# Designing a minibinder for an Aeromonas Xre-like antitoxin

The target is the antitoxin Xre-like helix-turn-helix domain-containing protein from Aeromonas.

Target sequence: MAATASLPRQQPAVDPSKALPVVFRILDKWQCSTDEQLRLLGITSRSTLNKYKEASGGIRLSADLQERMSYLLNIHKSLRLLFSLDESIYGWVRKPNSHPFFAGRSAMEVMQGGRVADLYEVATRLHAWRGEMA

Starting binder: DRRRRAAEILEELIDEALELGDDEDFQDKFEEVLAEVLIDPERGSPDEQAEELAEAIRAYKRRR

Computed backbone of the complex, before any changes:
Amino acid sequence: MAATASLPRQQPAVDPSKALPVVFRILDKWQCSTDEQLRLLGITSRSTLNKYKEASGGIRLSADLQERMSYLLNIHKSLRLLFSLDESIYGWVRKPNSHPFFAGRSAMEVMQGGRVADLYEVATRLHAWRGEMA
Amino acid sequence: DRRRRAAEILEELIDEALELGDDEDFQDKFEEVLAEVLIDPERGSPDEQAEELAEAIRAYKRRR
């Protein structure tokens, strides 16, 4: 018989969709448009994005989305460690950056490439910068 | 088992944390716990994560 609807979710011990509100709050503070949010999260439809914004848990997230969310949280944490003023913390992602990796682009421009790797590259460079700012 | 109960406690703490305000020290710890949950839940220790988040919540409330 079809009891598959009652199978436990293939989720970690803790429901990762509970992190969605925190991630969206960060993206709002970065003043991301809907299109920017779709690109950052690798989501292709506005209806899916809106479903996730209204969620209070209990949504199955792809591994890709979970990884993107973790990088976004790590980027924000790095910015809060590097800067004191809210304008810098939330504004840095849009400032043109002359470092060779960015080559005059902002971090947001890089992250709009749409790949998980784009988020990873920004996150790891900010994390390394934290260690140099000792 | 103990791991499952610890994960349930951690989820309850996450639910509580979602209702708290924008305190820098608290948000740093909360976001760290969330990032760990997102990347490698099997390597995480829900006991340690719950303890860390519970302490962060208590510290947040003491500052109020």
């Amino acid at each position: 018989m079809a009891a598959t609807a009652s199978l436990p979710r293939q989720q970690p011990a803790v429901d990762p969709s509970k992190a969605l509100p925190v991630v969206f709050r960060i993206l709002d503070k970065w003043q991301c448009s809907t299109d920017e949010q779709l690109r950052l999260l690798g989501i292709t439809s506005r209806s899916t994005l809106n479903k996730y914004k209204e969620a209070s848990g209990g949504i199955r997230l792809s591994a890709d989305l979970q990884e993107r969310m973790s990088y976004l949280l790590n980027i924000h944490k790095s910015l809060r460690l590097l800067f004191s003023l809210d304008e810098s913390i939330y504004g840095w992602v849009r400032k043109p950056n002359s470092h060779p990796f960015f080559a005059g682009r902002s971090a947001m421009e890089v992250m709009q490439g749409g790949r998980v790797a784009d988020l990873y590259e920004v996150a790891t460079r900010l994390h390394a910068w934290r260690g140099e700012m000792a | 088992d103990r791991r499952r109960r610890a994960a349930e406690i951690l989820e309850e703490l996450i639910d509580e944390a979602l209702e708290l305000g924008d305190d820098e020290d608290f948000q740093d710890k909360f976001e760290e716990v969330l990032a760990e949950v997102l990347i490698d839940p099997e390597r995480g220790s829900p006991d340690e994560q719950a303890e860390e988040l519970a302490e962060a919540i208590r510290a947040y409330k003491r500052r109020r």

Every structure and every effect on binding here is a computational prediction, not a measurement.

## The hydrophobic center and its neighbors

Trial 1 makes L10I, D15F and L34F in the starting binder, our first working design. In helix 1, L10 touches target V14 and D15 forms a salt bridge with target K18; in helix 2, L34 rests against target A19 and V22. Predicted affinity falls sharply. The variant cannot be placed reliably, so its contacts are unknown, but lost charge pairing and crowding by the rings are both plausible causes.

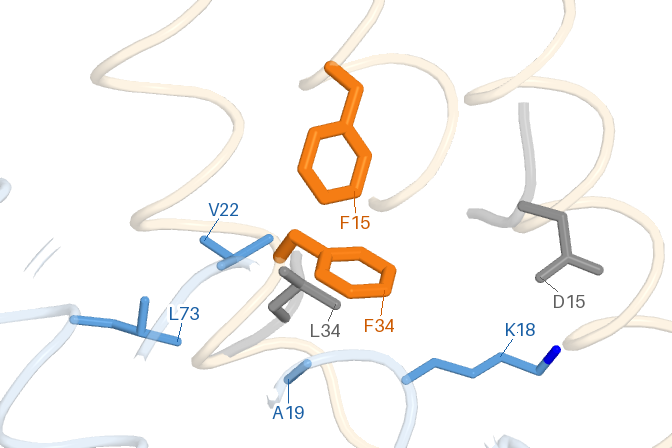
L34F and D15F laid onto the earlier pose near target K18, A19 and V22, with old side chains gray, new ones orange and target residues blue. Each close-up shows one of several predicted models, with close polar atoms joined by dashes; only those that persist from model to model count as bonds in the text.

Trial 2 tries I14V and L38I. Binder I14 lies against target K18, while L38 nestles among target P16, A19, Q66, M69 and S70. The calculation strongly disfavors the pair and yields no dependable binding arrangement. Valine shortens one side chain and isoleucine moves the other's branch toward the backbone, so either could spoil a close fit.

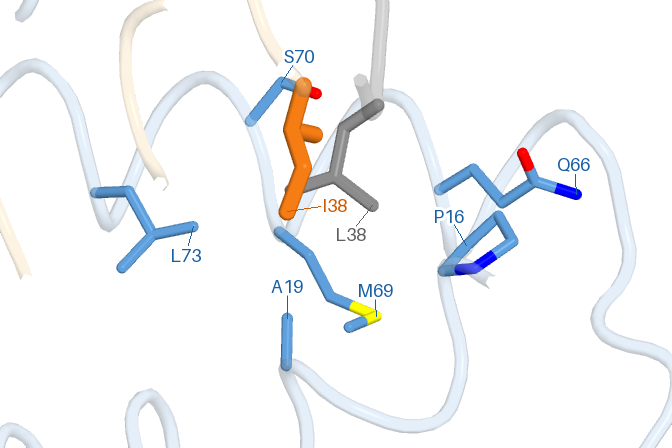
L38I among target P16, A19, Q66, M69 and S70.

Trial 3 combines I14K, E24Q and I39V, at residues touching target K18, R80 and S70, respectively. The predicted effect is strongly negative, and the binder's position becomes uncertain. A lysine beside target K18 may be repelled, and glutamine removes a negative charge near R80.

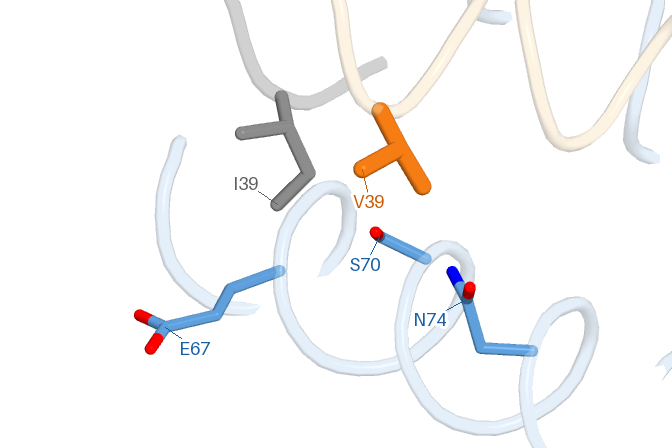
I39V beside target E67, S70 and N74.

Trial 4 pairs L10A, at the contact with target V14, with D23N, in a loop position lacking any steady target contact. The variant badly underperforms in silico, with no trustworthy complex to inspect. Alanine may be too short to cover V14, though the loop change could also matter.

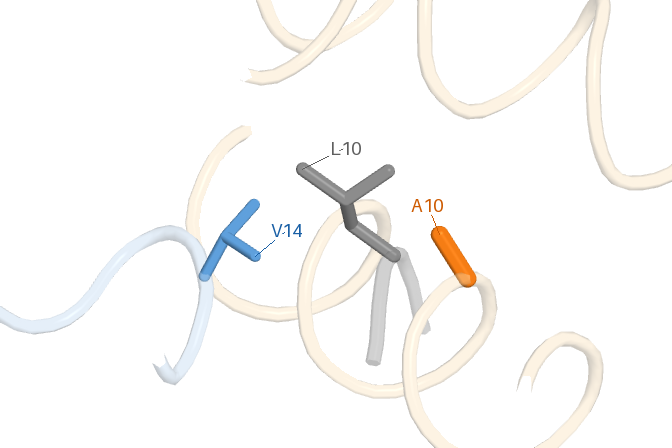
L10A next to target V14.

Trial 5 introduces D15A and D23V, changing the salt-bridge partner of target K18 and the same loop residue. Predicted affinity decreases steeply, and the docking is unresolved. Alanine cannot pair with lysine, and valine may suit the loop less well than aspartate does.

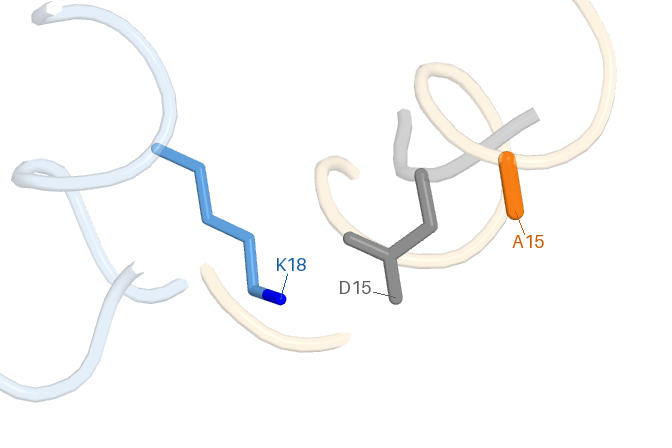
D15A laid onto the earlier pose beside target K18.

Trial 6 makes D28N, E31D and L38V along helix 2. D28 and E31 both form salt bridges with target R80, E31 also touches target V22 and L73, and L38 occupies the pocket around target M69. Predicted affinity falls. N28 hydrogen-bonds to R80, while D31 turns to target R25 and H76. V38 touches target S70 and L73 but no longer P16, A19, Q66 or M69. The new polar contacts probably cannot repay the emptier pocket and the lost bridges to R80.

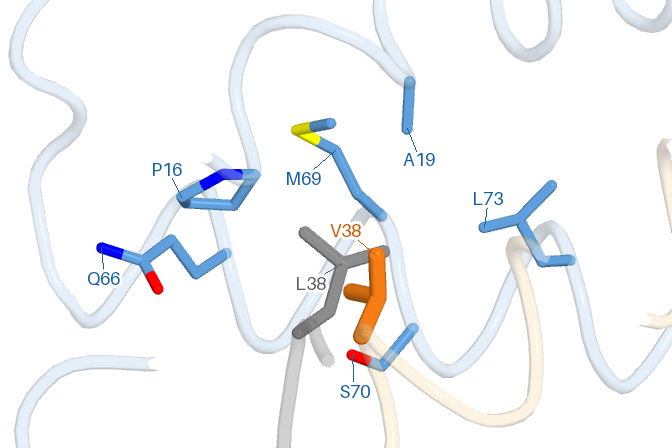
L38V with target P16, A19, Q66, M69, S70 and L73.

## The target's N-terminal stretch and nearby helices

Trial 7 tests E11N and E19R on the still unchanged working design. Binder E11 touches target K18 and hydrogen-bonds to the backbone of target D15, close to that residue's negative charge; E19 has no steady partner. Predicted affinity rises sharply, and this becomes the working design. N11 keeps both contacts and adds one with target V14, while R19 stays out of the interface. Elsewhere, binder L38 gains a backbone hydrogen bond to target Q66, and P41 leaves target P12. Relief of charge repulsion is the likely reason, although R19 may contribute indirectly.

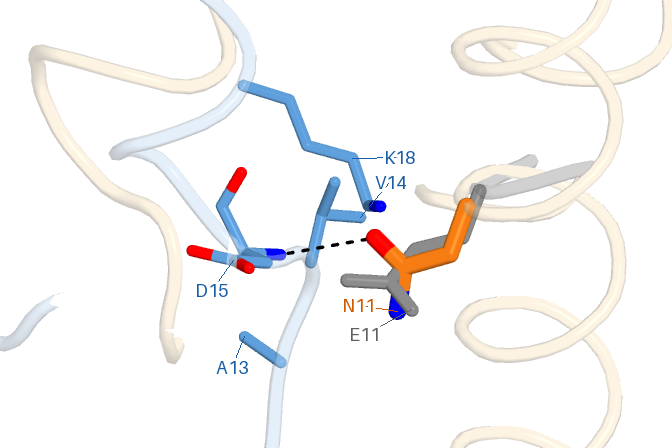
E11N beside target A13, V14, D15 and K18.

Trial 8 brings R3E, D22E and Q27E. Binder R3 makes no steady contact, D22 now only grazes target K29, and Q27 hydrogen-bonds to target R25. The calculation disfavors the set by a wide margin and settles on no reliable complex. The earlier contacts do not explain this, since acids would seem to suit lysine and arginine.

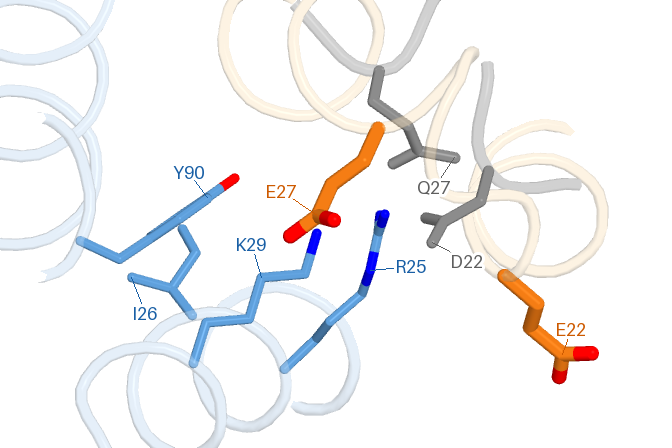
Q27E and D22E laid onto the earlier pose near target R25 and K29.

Trial 9 makes F30Y, L38F and E42Q. F30 touches target V22, L38 fills its pocket, and E42 brushes target A13. Predicted affinity drops a long way. Y30 keeps V22 and Q42 has no steady partner, but the binder shifts, with F38 reaching target V14, D15 and L73 while leaving Q66 and M69. The ring may fit the pocket poorly and so displace the binder.

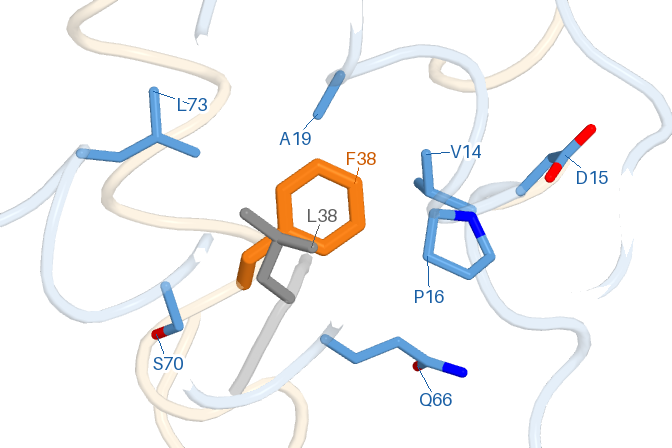
F38 from L38F with target V14, P16, A19, Q66, S70 and L73.

Trial 10 combines D15E, D22W and L34Y, at the salt bridge to target K18, the faint contact with K29, and the contacts with A19 and V22. The predicted effect is negative. E15 touches K18 without bridging to it, W22 lies against target R25, and Y34 trades V22 for target V14 and K18. Binder E31 also loses V22, and A35 loses target L73. The bulkier residues may loosen the hydrophobic center.

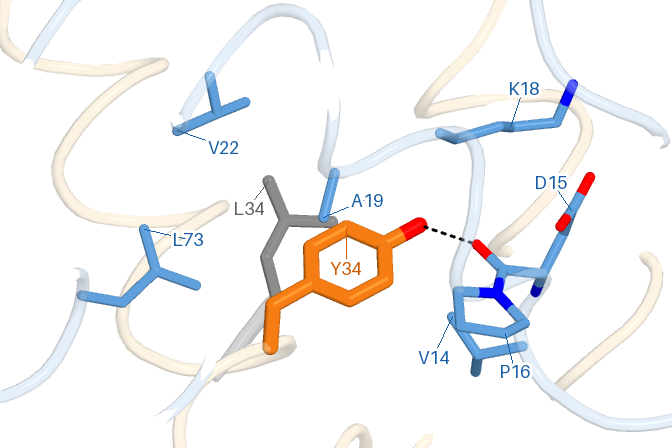
L34Y near target V14, K18, A19 and V22.

Trial 11 tries D15Y, L34I and P41W. The first two again alter the partners of target K18, A19 and V22, while loop residue P41 skims target A13, V14 and Q66. This variant greatly underperforms in silico, and its placement is doubtful. Tyrosine cannot supply the salt bridge, and replacing proline could loosen the loop.

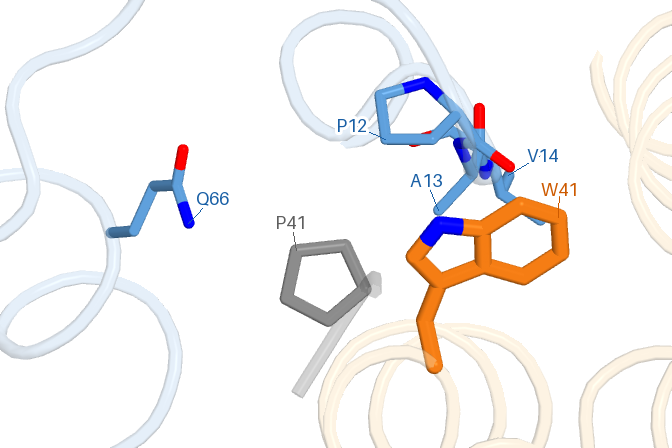
P41W laid onto the earlier pose near target A13, V14 and Q66.

## The charged rim and adjoining contacts

Trial 12 pairs D22E with I39R. Binder D22 scarcely reaches target K29, and I39 sits against target S70. Predicted affinity increases, and both mutations join the working design. E22 forms a salt bridge with K29, R39 only brushes S70, and binder L38 loses its hydrogen bond to target Q66. Glutamate's extra reach plausibly helps, though R39 may share the credit. D22E was also in trial 8, so the loss there may have come from its companions.

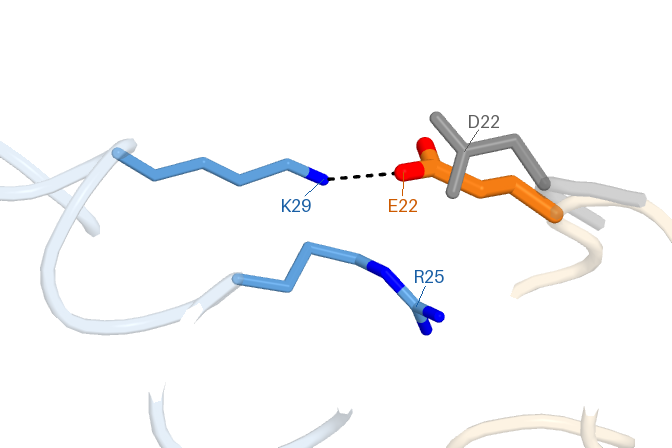
D22E with target R25 and K29.

Trial 13 makes L18N and Q27E. Binder L18 touches target P21, and Q27 now makes only glancing contact with target R25 and R80. Predicted affinity falls steeply, leaving no credible complex. Q27E has appeared in both this loss and trial 8, which makes it a suspect, but the contacts offer no mechanism.

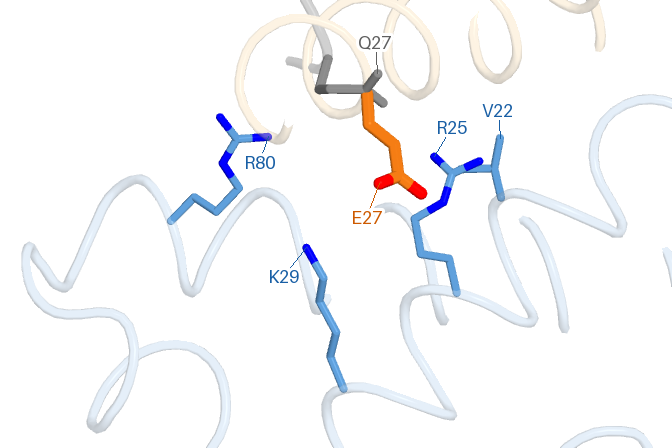
Q27E laid onto the earlier pose near target R25, K29 and R80.

Trial 14 introduces N11T, E32D and R39M. N11 hydrogen-bonds to the backbone of target A13 and D15 and touches V14 and K18; E32 bridges to target K77; R39 grazes target S70. The predicted effect is large and negative. T11 loses the hydrogen bonds, D32 moves its salt bridge to target R80, and M39 makes only faint contacts. Threonine probably lacks the reach and geometry of asparagine's amide.

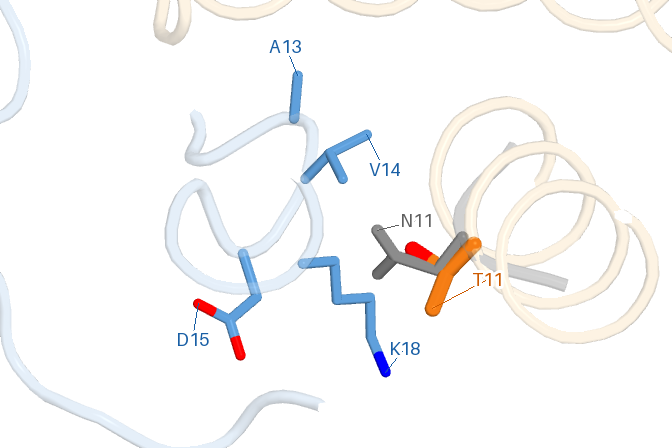
N11T beside target A13, V14, D15 and K18.

## Helix 2 and the edges of the interface

Trial 15 tests L34M, at the contact with target A19 and V22, alongside E42V, at a loop residue now touching target P12. The calculation heavily disfavors them. M34 exchanges V22 for target K18, V42 leaves P12, and binder N11 and P41 lose contact with target K18 and P16, respectively. Flexible methionine may seat the helix less precisely than leucine.

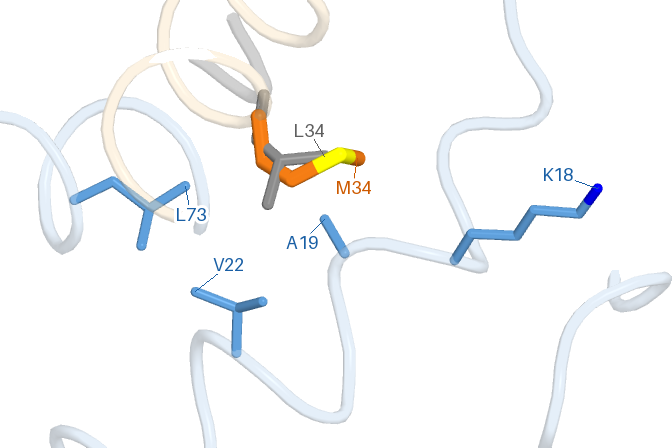
L34M near target K18, A19, V22 and L73.

Trial 16 combines L18N, E31I and A35I. L18 touches target P21, E31 touches target V22 and bridges to R80, and A35 meets target L73. The variant outperforms the working design in silico and replaces it. N18 keeps P21 and hydrogen-bonds to the backbone of target K18. I31 spans V22 and L73, while I35 reaches target L73, N74 and K77. Better coverage of this hydrophobic patch likely outweighs the lost salt bridge, although no mutation is tested alone. L18N is evidently tolerated here, adding to the suspicion of Q27E in trial 13.

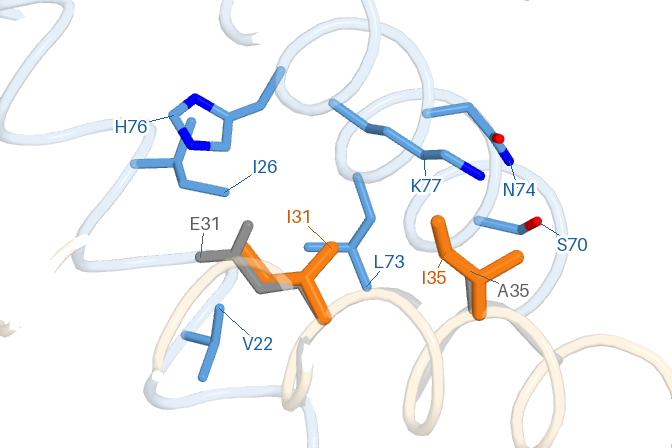
E31I and A35I against target V22, L73, N74 and K77.

Trial 17 makes L10F, F30H and L34I. L10 touches target V14, F30 touches V22, and L34 touches A19 and V22. Predicted affinity decreases greatly. F10 and I34 keep their partners, and I34 adds target L73, but H30 nearly loses V22. Binder N18, E22 and Q27 also lose their links to target P21, K29 and R25, despite new contacts elsewhere. The smaller, more polar histidine may cover V22 poorly, though the other mutations could contribute.

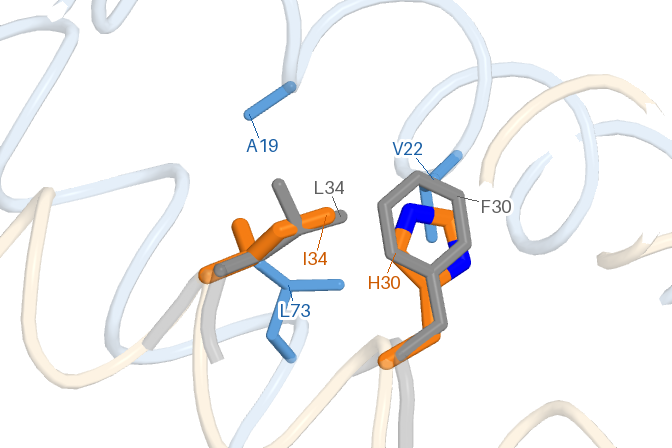
L34I and F30H near target A19, V22 and L73.

Trial 18 pairs A7L with E24L. Binder A7 touches target A13, and E24 bridges to target R80 while lying near the like-charged target D86. The predicted effect is strongly negative. L7 adds target P12 and L24 moves to target R25, but the R80 bridge disappears, as do the E22 bridge to K29 and the Q27 hydrogen bond to R25. These polar links seem to be worth more than relief from D86.

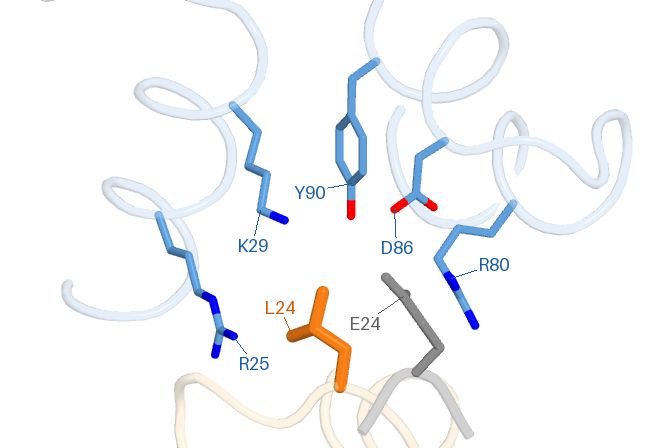
E24L among target R25, K29, R80 and D86.

Trial 19 tries R4Y and N18D. R4 touches target P12, while N18 touches target P21 and hydrogen-bonds to the backbone of target K18. Predicted affinity falls. Y4 adds target Q11, but D18 retains only faint contacts. Aspartate lacks asparagine's hydrogen-bond donor, which may explain the loss.

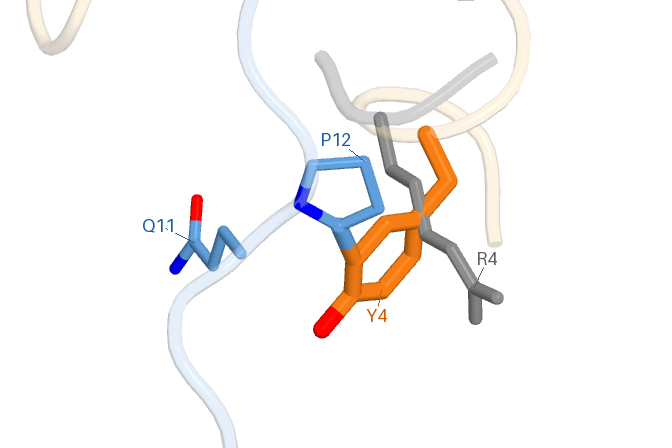
R4Y beside target Q11 and P12.

## What the target wants from a binder

The best design comes from trial 16 and carries E11N, L18N, E19R, D22E, E31I, A35I and I39R. Its interface is confidently modelled, and its predicted affinity is far above that of the start.

Final binder: DRRRRAAEILNELIDEANRLGEDEDFQDKFIEVLIEVLRDPERGSPDEQAEELAEAIRAYKRRR

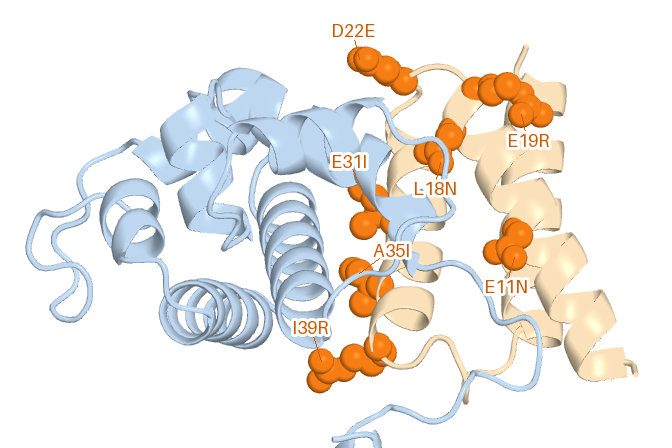
The final complex, with the target pale blue, the binder pale orange and the side chains that differ from the start as orange spheres.

The predictions favor a closely fitted hydrophobic center. Binder F30, I31, L34 and I35 cover target A19, V22 and L73, while L38 sits among target A19, Q66, M69 and S70. Binder L10 and I14 meet target V14 and K18. Every variant that replaces L10, I14, F30, L34 or L38 is disfavored, even with similar side chains, though always alongside other mutations.

Around this center, the predictions favor neutral asparagines at binder positions 11 and 18, where they hydrogen-bond to the target backbone. They also favor acids facing the target's basic residues: binder D15 for K18, E22 for K29, and E24 and D28 for R80. The changes to avoid are acids at binder positions 11, 18 and 27, loss of the charge at 15 or 24, and any reshaping of the leucines at 34 and 38.